# Mutations at the interface of a helical minibinder and a DUF6647 protein

The target was a DUF6647 domain-containing protein from a marine metagenome.

Target sequence: MIELVMGLMIWISTQTGWPVPEPPEIVYIESSQEMFLLSNDCHNEPNQPICSTYNPDHSNILGLYNNEIKTIFLEKDFWWASVRDQSILLHELVHHMQYTKNWEHYRKKCKGDIEKEAYDLQEKWLAIRGLDLGKTIDLGPLMRHVLTQCDIM

The starting design was a helical minibinder of 68 residues: VSAARRAFINRMARLIARAIDDVADDPDNREEYEADGDEQLAALEESGLPEEKAERLRSRIRSAFGSR

The site centred on a target helix carrying Pro141, Leu142, Met143, His145 and Val146, flanked by loop residues Asp138, Gly140 and Asp151 to Met153. A second patch ran from Pro49 to His58. All structures and changes in binding described here came from computation, and none was measured.

In the starting model, binder helix 1 reached from target Pro49 to His145, while helix 2 lay against Gly140 to Met143 and extended to His58. Each mutant was made from, and compared with, the current lead, meaning the best design up to that point.

## Around target Leu142 and His145

The first mutant was A4N+A19R+D22L+D36Y. Binder Ala4 had rested on target Pro49, Ala19 on Leu142 and His145, and Asp22 had hydrogen bonded to His145. Binder Asp36 had lain against target Gly140 to Leu142, hydrogen bonding to the backbone of Leu142 and Met143. The combination was predicted to be severely damaging, and no reliable complex emerged. A carboxylate suits the exposed amides at the start of a helix, so losing Asp36 was a plausible cause, although crowding by Arg19 could also have contributed.

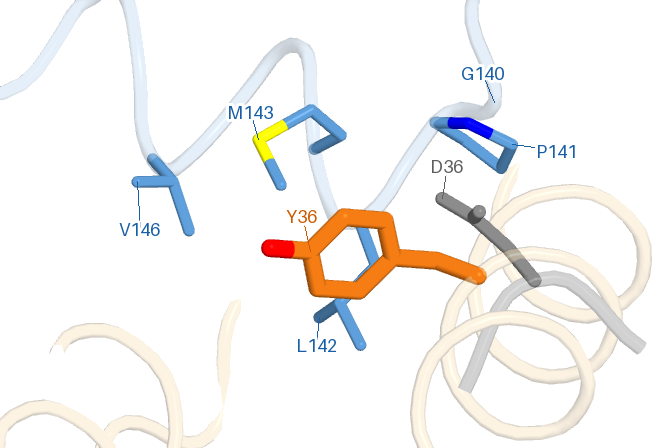
D36Y, laid onto the earlier design's pose, with the old side chain in gray, the new one in orange and target Gly140 to Met143 and Val146 in blue. Each close-up shows one of several predicted models, with close polar atoms joined by dashes; the text follows the consensus of the predictions, so the two can differ.

I20A shortened a helix 1 side chain that had packed against target Leu142. By the model, this mutant was less likely to bind. Ala20 only grazed the leucine, suggesting that useful hydrophobic contact had been lost.

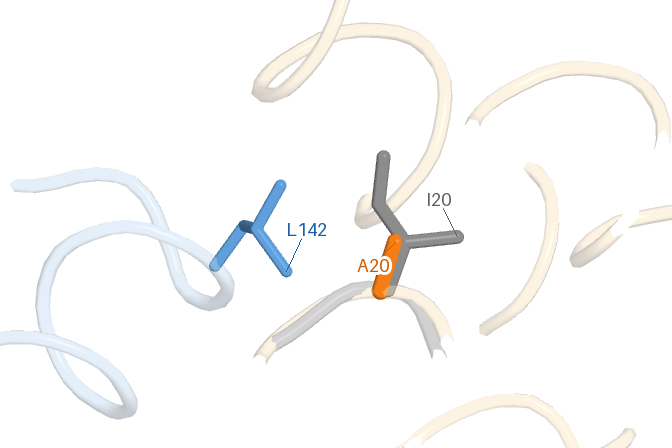
I20A beside target Leu142.

A4W+D22Q+G37F altered the binder's contacts with target Pro49 and His145, along with a helix 2 glycine that just reached Leu142. Predicted binding fell sharply, and the binder could not be placed with confidence. Either new aromatic ring may have lacked room, but the three effects could not be separated.

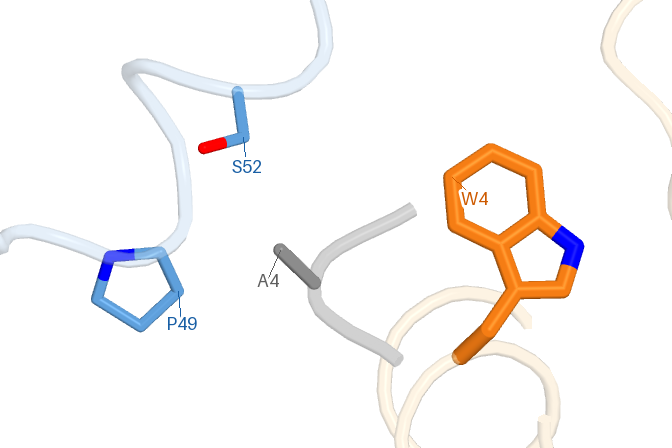
A4W, laid onto the earlier design's pose, near target Pro49 and Ser52.

Y33W enlarged the helix 2 ring that covered target Pro141 and Leu142. The mutation was predicted to be damaging. Trp33 kept both partners, so the contacts did not explain the loss.

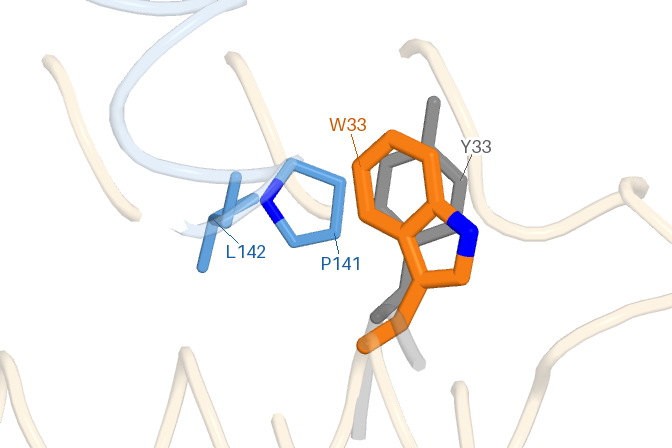
Y33W with target Pro141 and Leu142.

V23E put a charge on helix 1 where valine had leaned on target His145. The mutant was far less likely to bind, by the model, and had no dependable bound arrangement. This single change suggested that the position needed a nonpolar surface, probably because a partly buried carboxylate is costly to strip of water.

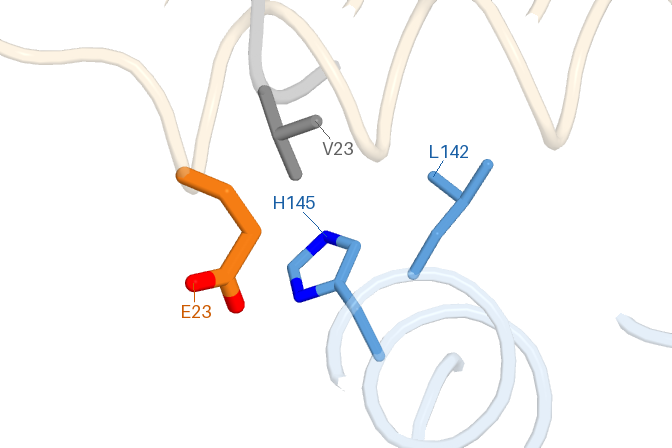
V23E near target Leu142 and His145.

## The patch from target Pro49 to His58

A43K lengthened a helix 2 residue that had scarcely reached target His58. It was predicted to be advantageous, and the mutant replaced the starting design as the current lead. Lys43 packed against His58, its long side chain apparently spanning a gap that alanine had left open.

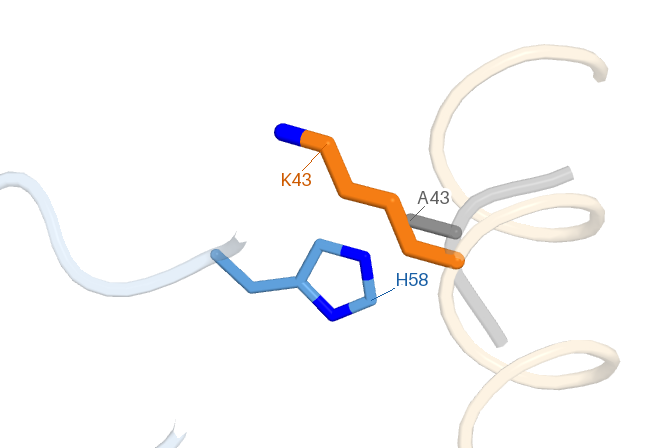
A43K beside target His58.

R5Q+F8L+M12R changed the early turns of helix 1. Binder Phe8 had packed against target Ile50 and Thr53, while Arg5 had only brushed Ser52 and Thr53, as Met12 had Met143. The model made this mutant more likely to bind, and all three mutations were carried forward. Gln5 hydrogen bonded to target Ser52, Leu8 settled on Pro49 and Ile50, and Arg12 lightly touched Ile50, although binder Arg11 lost its packing on Met153. The new bond or the leucine's fit may have helped, but neither was tested alone.

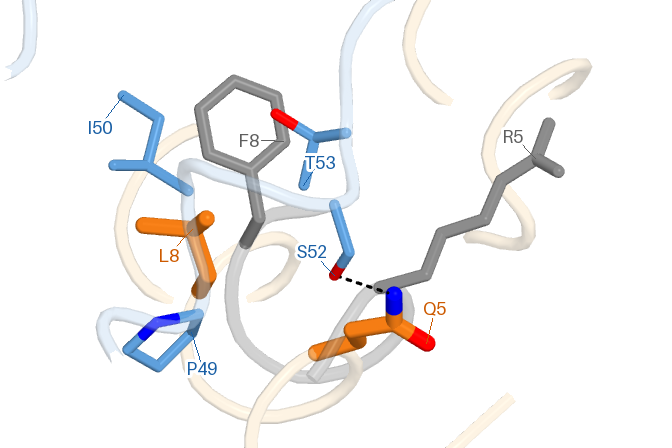
F8L and R5Q with target Pro49, Ile50, Ser52 and Thr53.

## Binder helix 2 and the target surface around Pro141

In L15A+Y33W+G37H+E46M, binder Leu15 and Gly37 had been in marginal contact with target Val146 and Leu142, respectively. Tyr33 had covered target Pro141 and Leu142, and Glu46 had packed against and hydrogen bonded to His58. The set was predicted to be highly damaging and gave no credible complex. Y33W had already been unfavorable alone, and histidine in place of glycine may have added crowding.

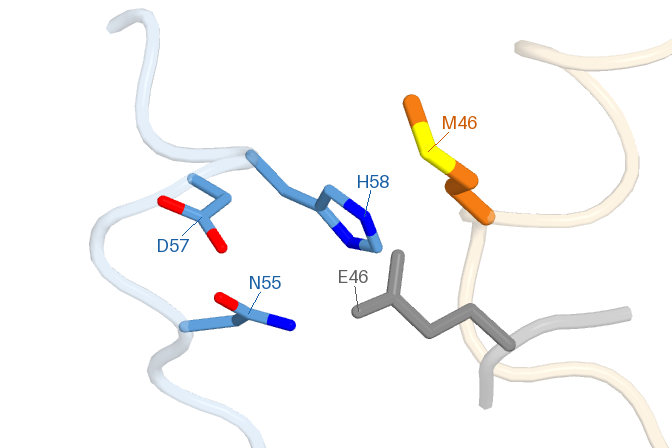
E46M, laid onto the earlier design's pose, near target Asn55, Asp57 and His58.

E39K reversed a negative charge on helix 2 that sat close to target Asp138. It was predicted to be tolerated, with no clear gain, and was not retained at this stage. Lys39 turned a repulsion into a salt bridge, but such pairs often contribute little when exposed to water.

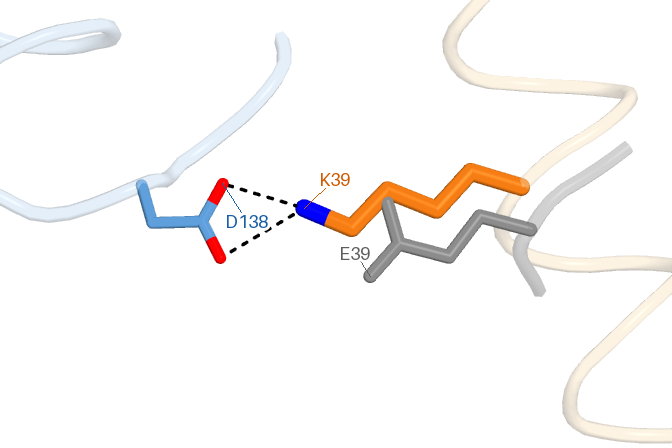
E39K beside target Asp138.

Y33W was then made in the current lead, where tyrosine still lay over target Pro141 and Leu142. This time the predicted damage was large. Trp33 added contact with target His145, but binder Gln5 lost its hydrogen bond to Ser52, and target His58 lost both Lys43 packing and the Glu46 hydrogen bond. The larger ring may have shifted the whole binder, trading distant contacts for a local one.

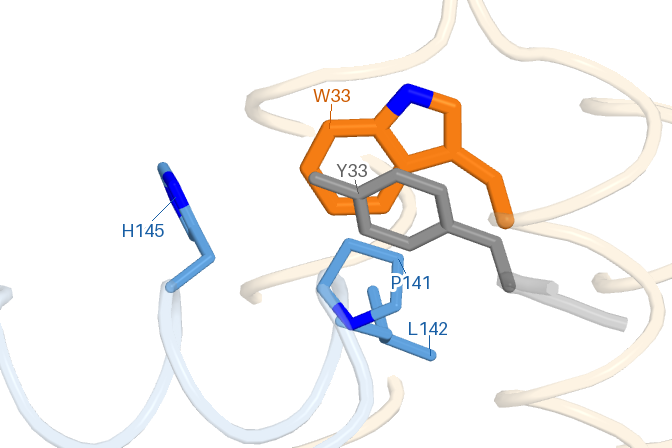
Y33W with target Pro141, Leu142 and His145.

Y33F+D36E+K43E changed the same ring, the aspartate bonded to the target backbone, and the lysine on target His58. The mutant was less likely to bind, by the model. Phe33 kept its partners, Glu36 kept the backbone hydrogen bonds, and Glu43 packed on His58 with a backbone hydrogen bond. However, packing at position 36 moved from target Pro141 to Met143, and binder Glu46 no longer packed on His58. The longer acid may have fitted less well, though no mutation could be singled out.

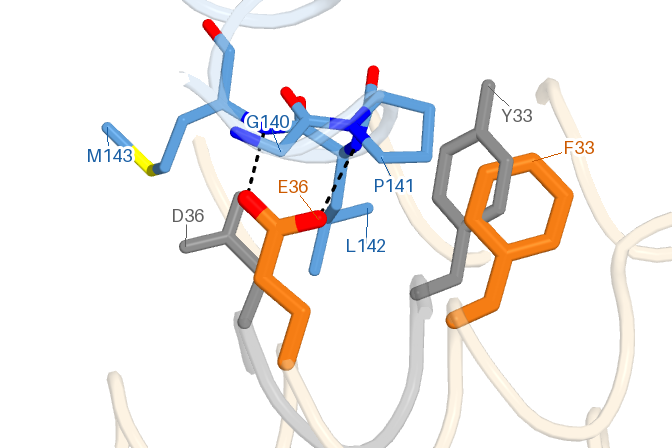
D36E and Y33F with target Gly140 to Met143.

## Binder helix 1 and the target's flanking loops

L15Q+I20T+E32D+E39K involved both helices. Binder Leu15 had grazed target Val146, Ile20 had packed on Leu142, Glu32 had rested on Pro141, and Glu39 had faced Asp138. The combination was predicted to be advantageous and became the current lead. Gln15 packed against target Val146 and Ile152, and Lys39 paired with Asp138, while Thr20 and Asp32 kept only slight contact. Binder Arg12 gained packing on target Met143 and Arg18 on Ile152, although Gln5 lost its bond to Ser52 and Asp22 approached the like charge of Asp151. Because E39K alone had been neutral and I20A unfavorable, Gln15 was a plausible but unproven contributor.

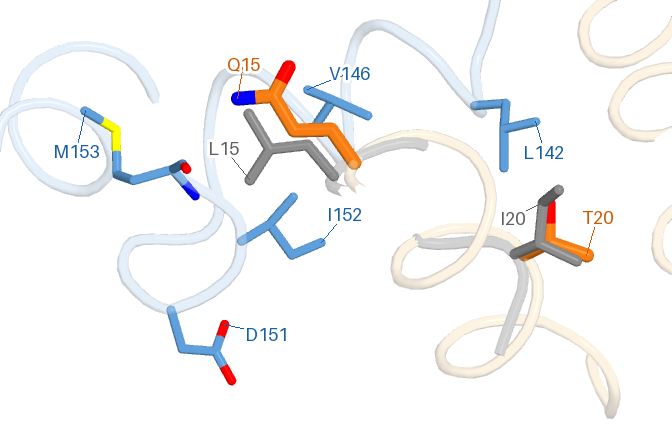
L15Q and I20T with target Leu142, Val146 and Asp151 to Met153.

L8F+R11K+S47A+R60K changed peripheral positions. Binder Leu8 now only skimmed target Ile50 and Thr53, Arg11 just reached Met153, and Ser47 on helix 2 and Arg60 on helix 3 had no consistent partner. The predicted effect was damaging. Yet Phe8 packed on target Phe36, Ile50 and Pro56, Ala47 met Pro56, and other contacts formed, while the two lysines changed little. Binder Arg18 lost its packing on target Ile152, so gains at one patch may have come at the other's expense.

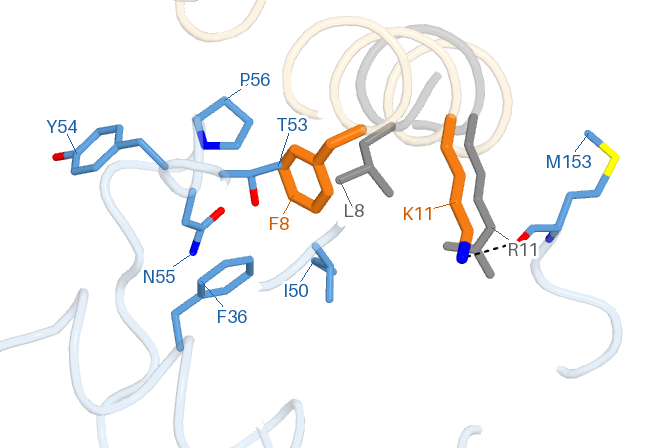
L8F and R11K with target Phe36, Ile50, Thr53 to Pro56 and Met153.

R11H replaced the binder arginine at the fringe of target Met153. It was predicted to be tolerated, and the current lead was unchanged. His11 made no lasting target contact, and binder Glu46 came near the like charge of Asp57. Position 11 appeared to contribute little in this design.

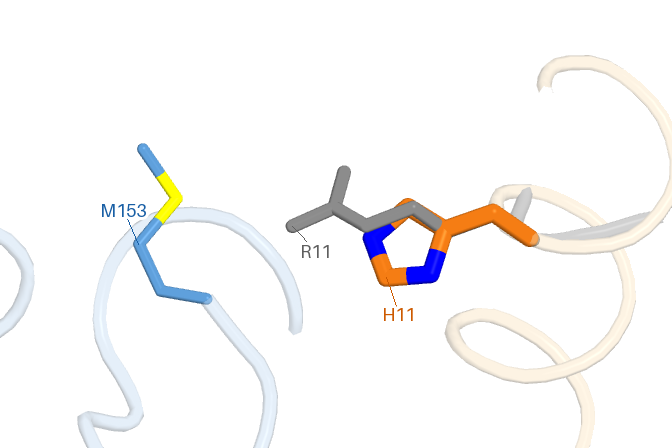
R11H near target Met153.

R11K+Q15M+I16Y changed that arginine again, the glutamine on target Val146 and Ile152, and an isoleucine in light contact with Leu142, Met143 and Val146. By the model, binding became less likely. Met15 additionally reached target Met153, and Tyr16 packed on all three of its neighbors. Binder Arg18 formed a salt bridge with target Asp151, while Arg12 left Met143 for one with Asp57. These richer contacts did not account for the decline.

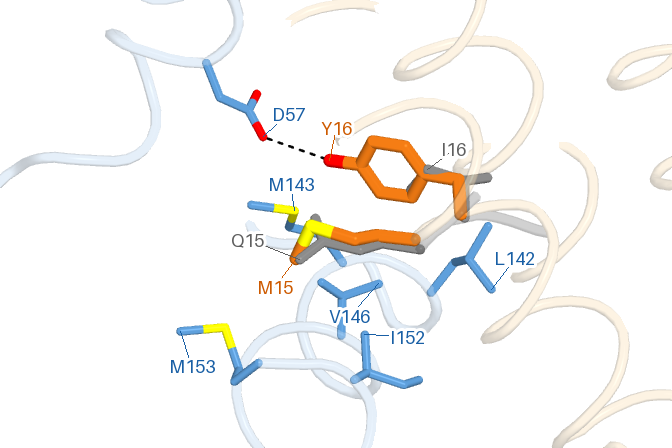
Q15M and I16Y with target Asp57, Leu142, Met143, Val146, Ile152 and Met153.

## The target backbone at Leu142 and Met143

T20W+D36M+E46N replaced a binder threonine at the edge of target Leu142, the aspartate bonded to the target backbone, and a glutamate that by then had no stable contact. It was predicted to be strongly damaging, leaving the binding mode unresolved. Methionine could not reproduce the carboxylate's hydrogen bonds, a likely cause, and Trp20 may also have been too bulky.

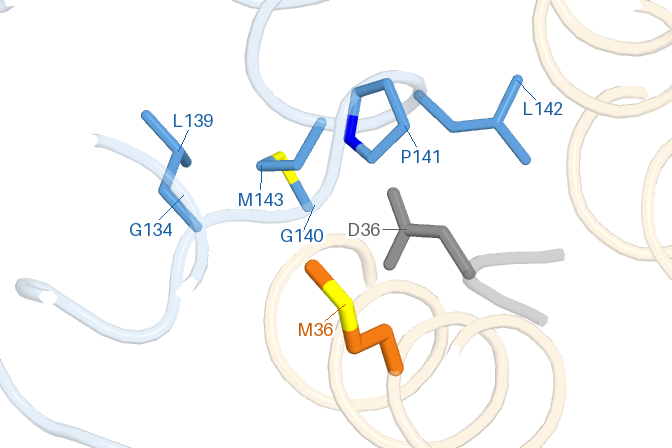
D36M with target Gly134 and Leu139 to Met143.

Q15N+R18I+D36R+K43G also replaced binder Asp36. Gln15 had lain on target Val146 and Ile152, Arg18 had packed on Ile152 and hydrogen bonded to the Asp151 backbone, and Lys43 no longer had a steady partner. The mutant was much less likely to bind, by the model, and no trustworthy complex was obtained. Arginine donates hydrogen bonds where the target backbone probably needed an acceptor, although losing the loop contacts or placing glycine in a helix could have mattered too.

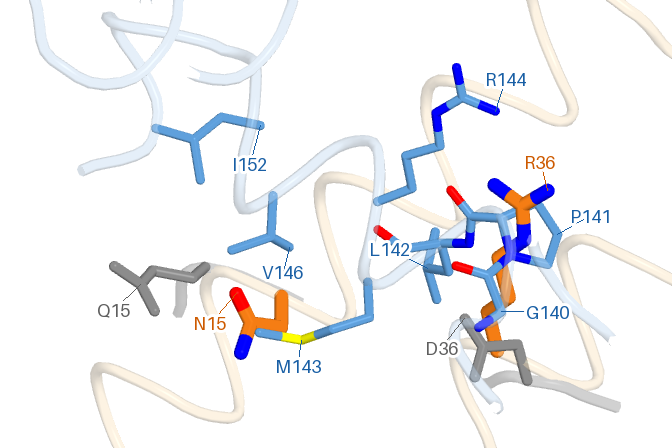
Q15N and D36R, laid onto the earlier design's pose, with target Gly140 to Arg144, Val146 and Ile152.

## The resulting interface

The best design carried R5Q+F8L+M12R+L15Q+I20T+E32D+E39K+A43K. Its interface was modelled with confidence, and it was predicted to be far more likely to bind than the starting design.

Final sequence: VSAAQRALINRRARQIARATDDVADDPDNREDYEADGDKQLAKLEESGLPEEKAERLRSRIRSAFGSR

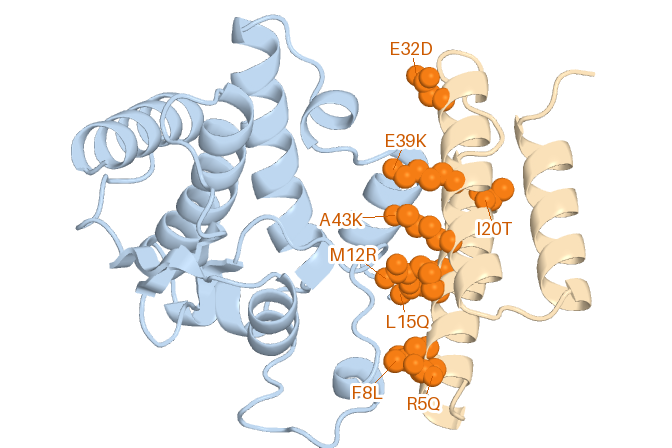
The final complex, with the target in pale blue, the binder in pale orange and side chains that differ from the start as orange spheres.

The predictions favored a binder built around the start of the target's Pro141 to Val146 helix. Binder Asp36 supplied a short acceptor for its backbone, and every mutant replacing it fared worse, though always alongside other mutations. Around it, the favored surface was closely fitted and largely nonpolar: binder Tyr33 on target Pro141 and Leu142, Ala19 and Phe65 on Leu142, and Val23 on His145. Binder Asp22 added a hydrogen bond to His145, and Gln40 covered Met143.

At the rim, the predictions favored long polar side chains, mostly introduced in groups or present from the start: binder Arg12 on target Met143, Gln15 on Val146 and Ile152, Arg18 at the Asp151 backbone, and Lys39, neutral alone, opposite Asp138. Lys43 helped when introduced, although its His58 contact did not persist. The predictions argued against glutamate at binder position 23, tryptophan at 33, alanine at 20 and, less certainly, bulky replacements for Gly37. Larger side chains that added contacts often lowered predicted binding when contacts elsewhere were lost.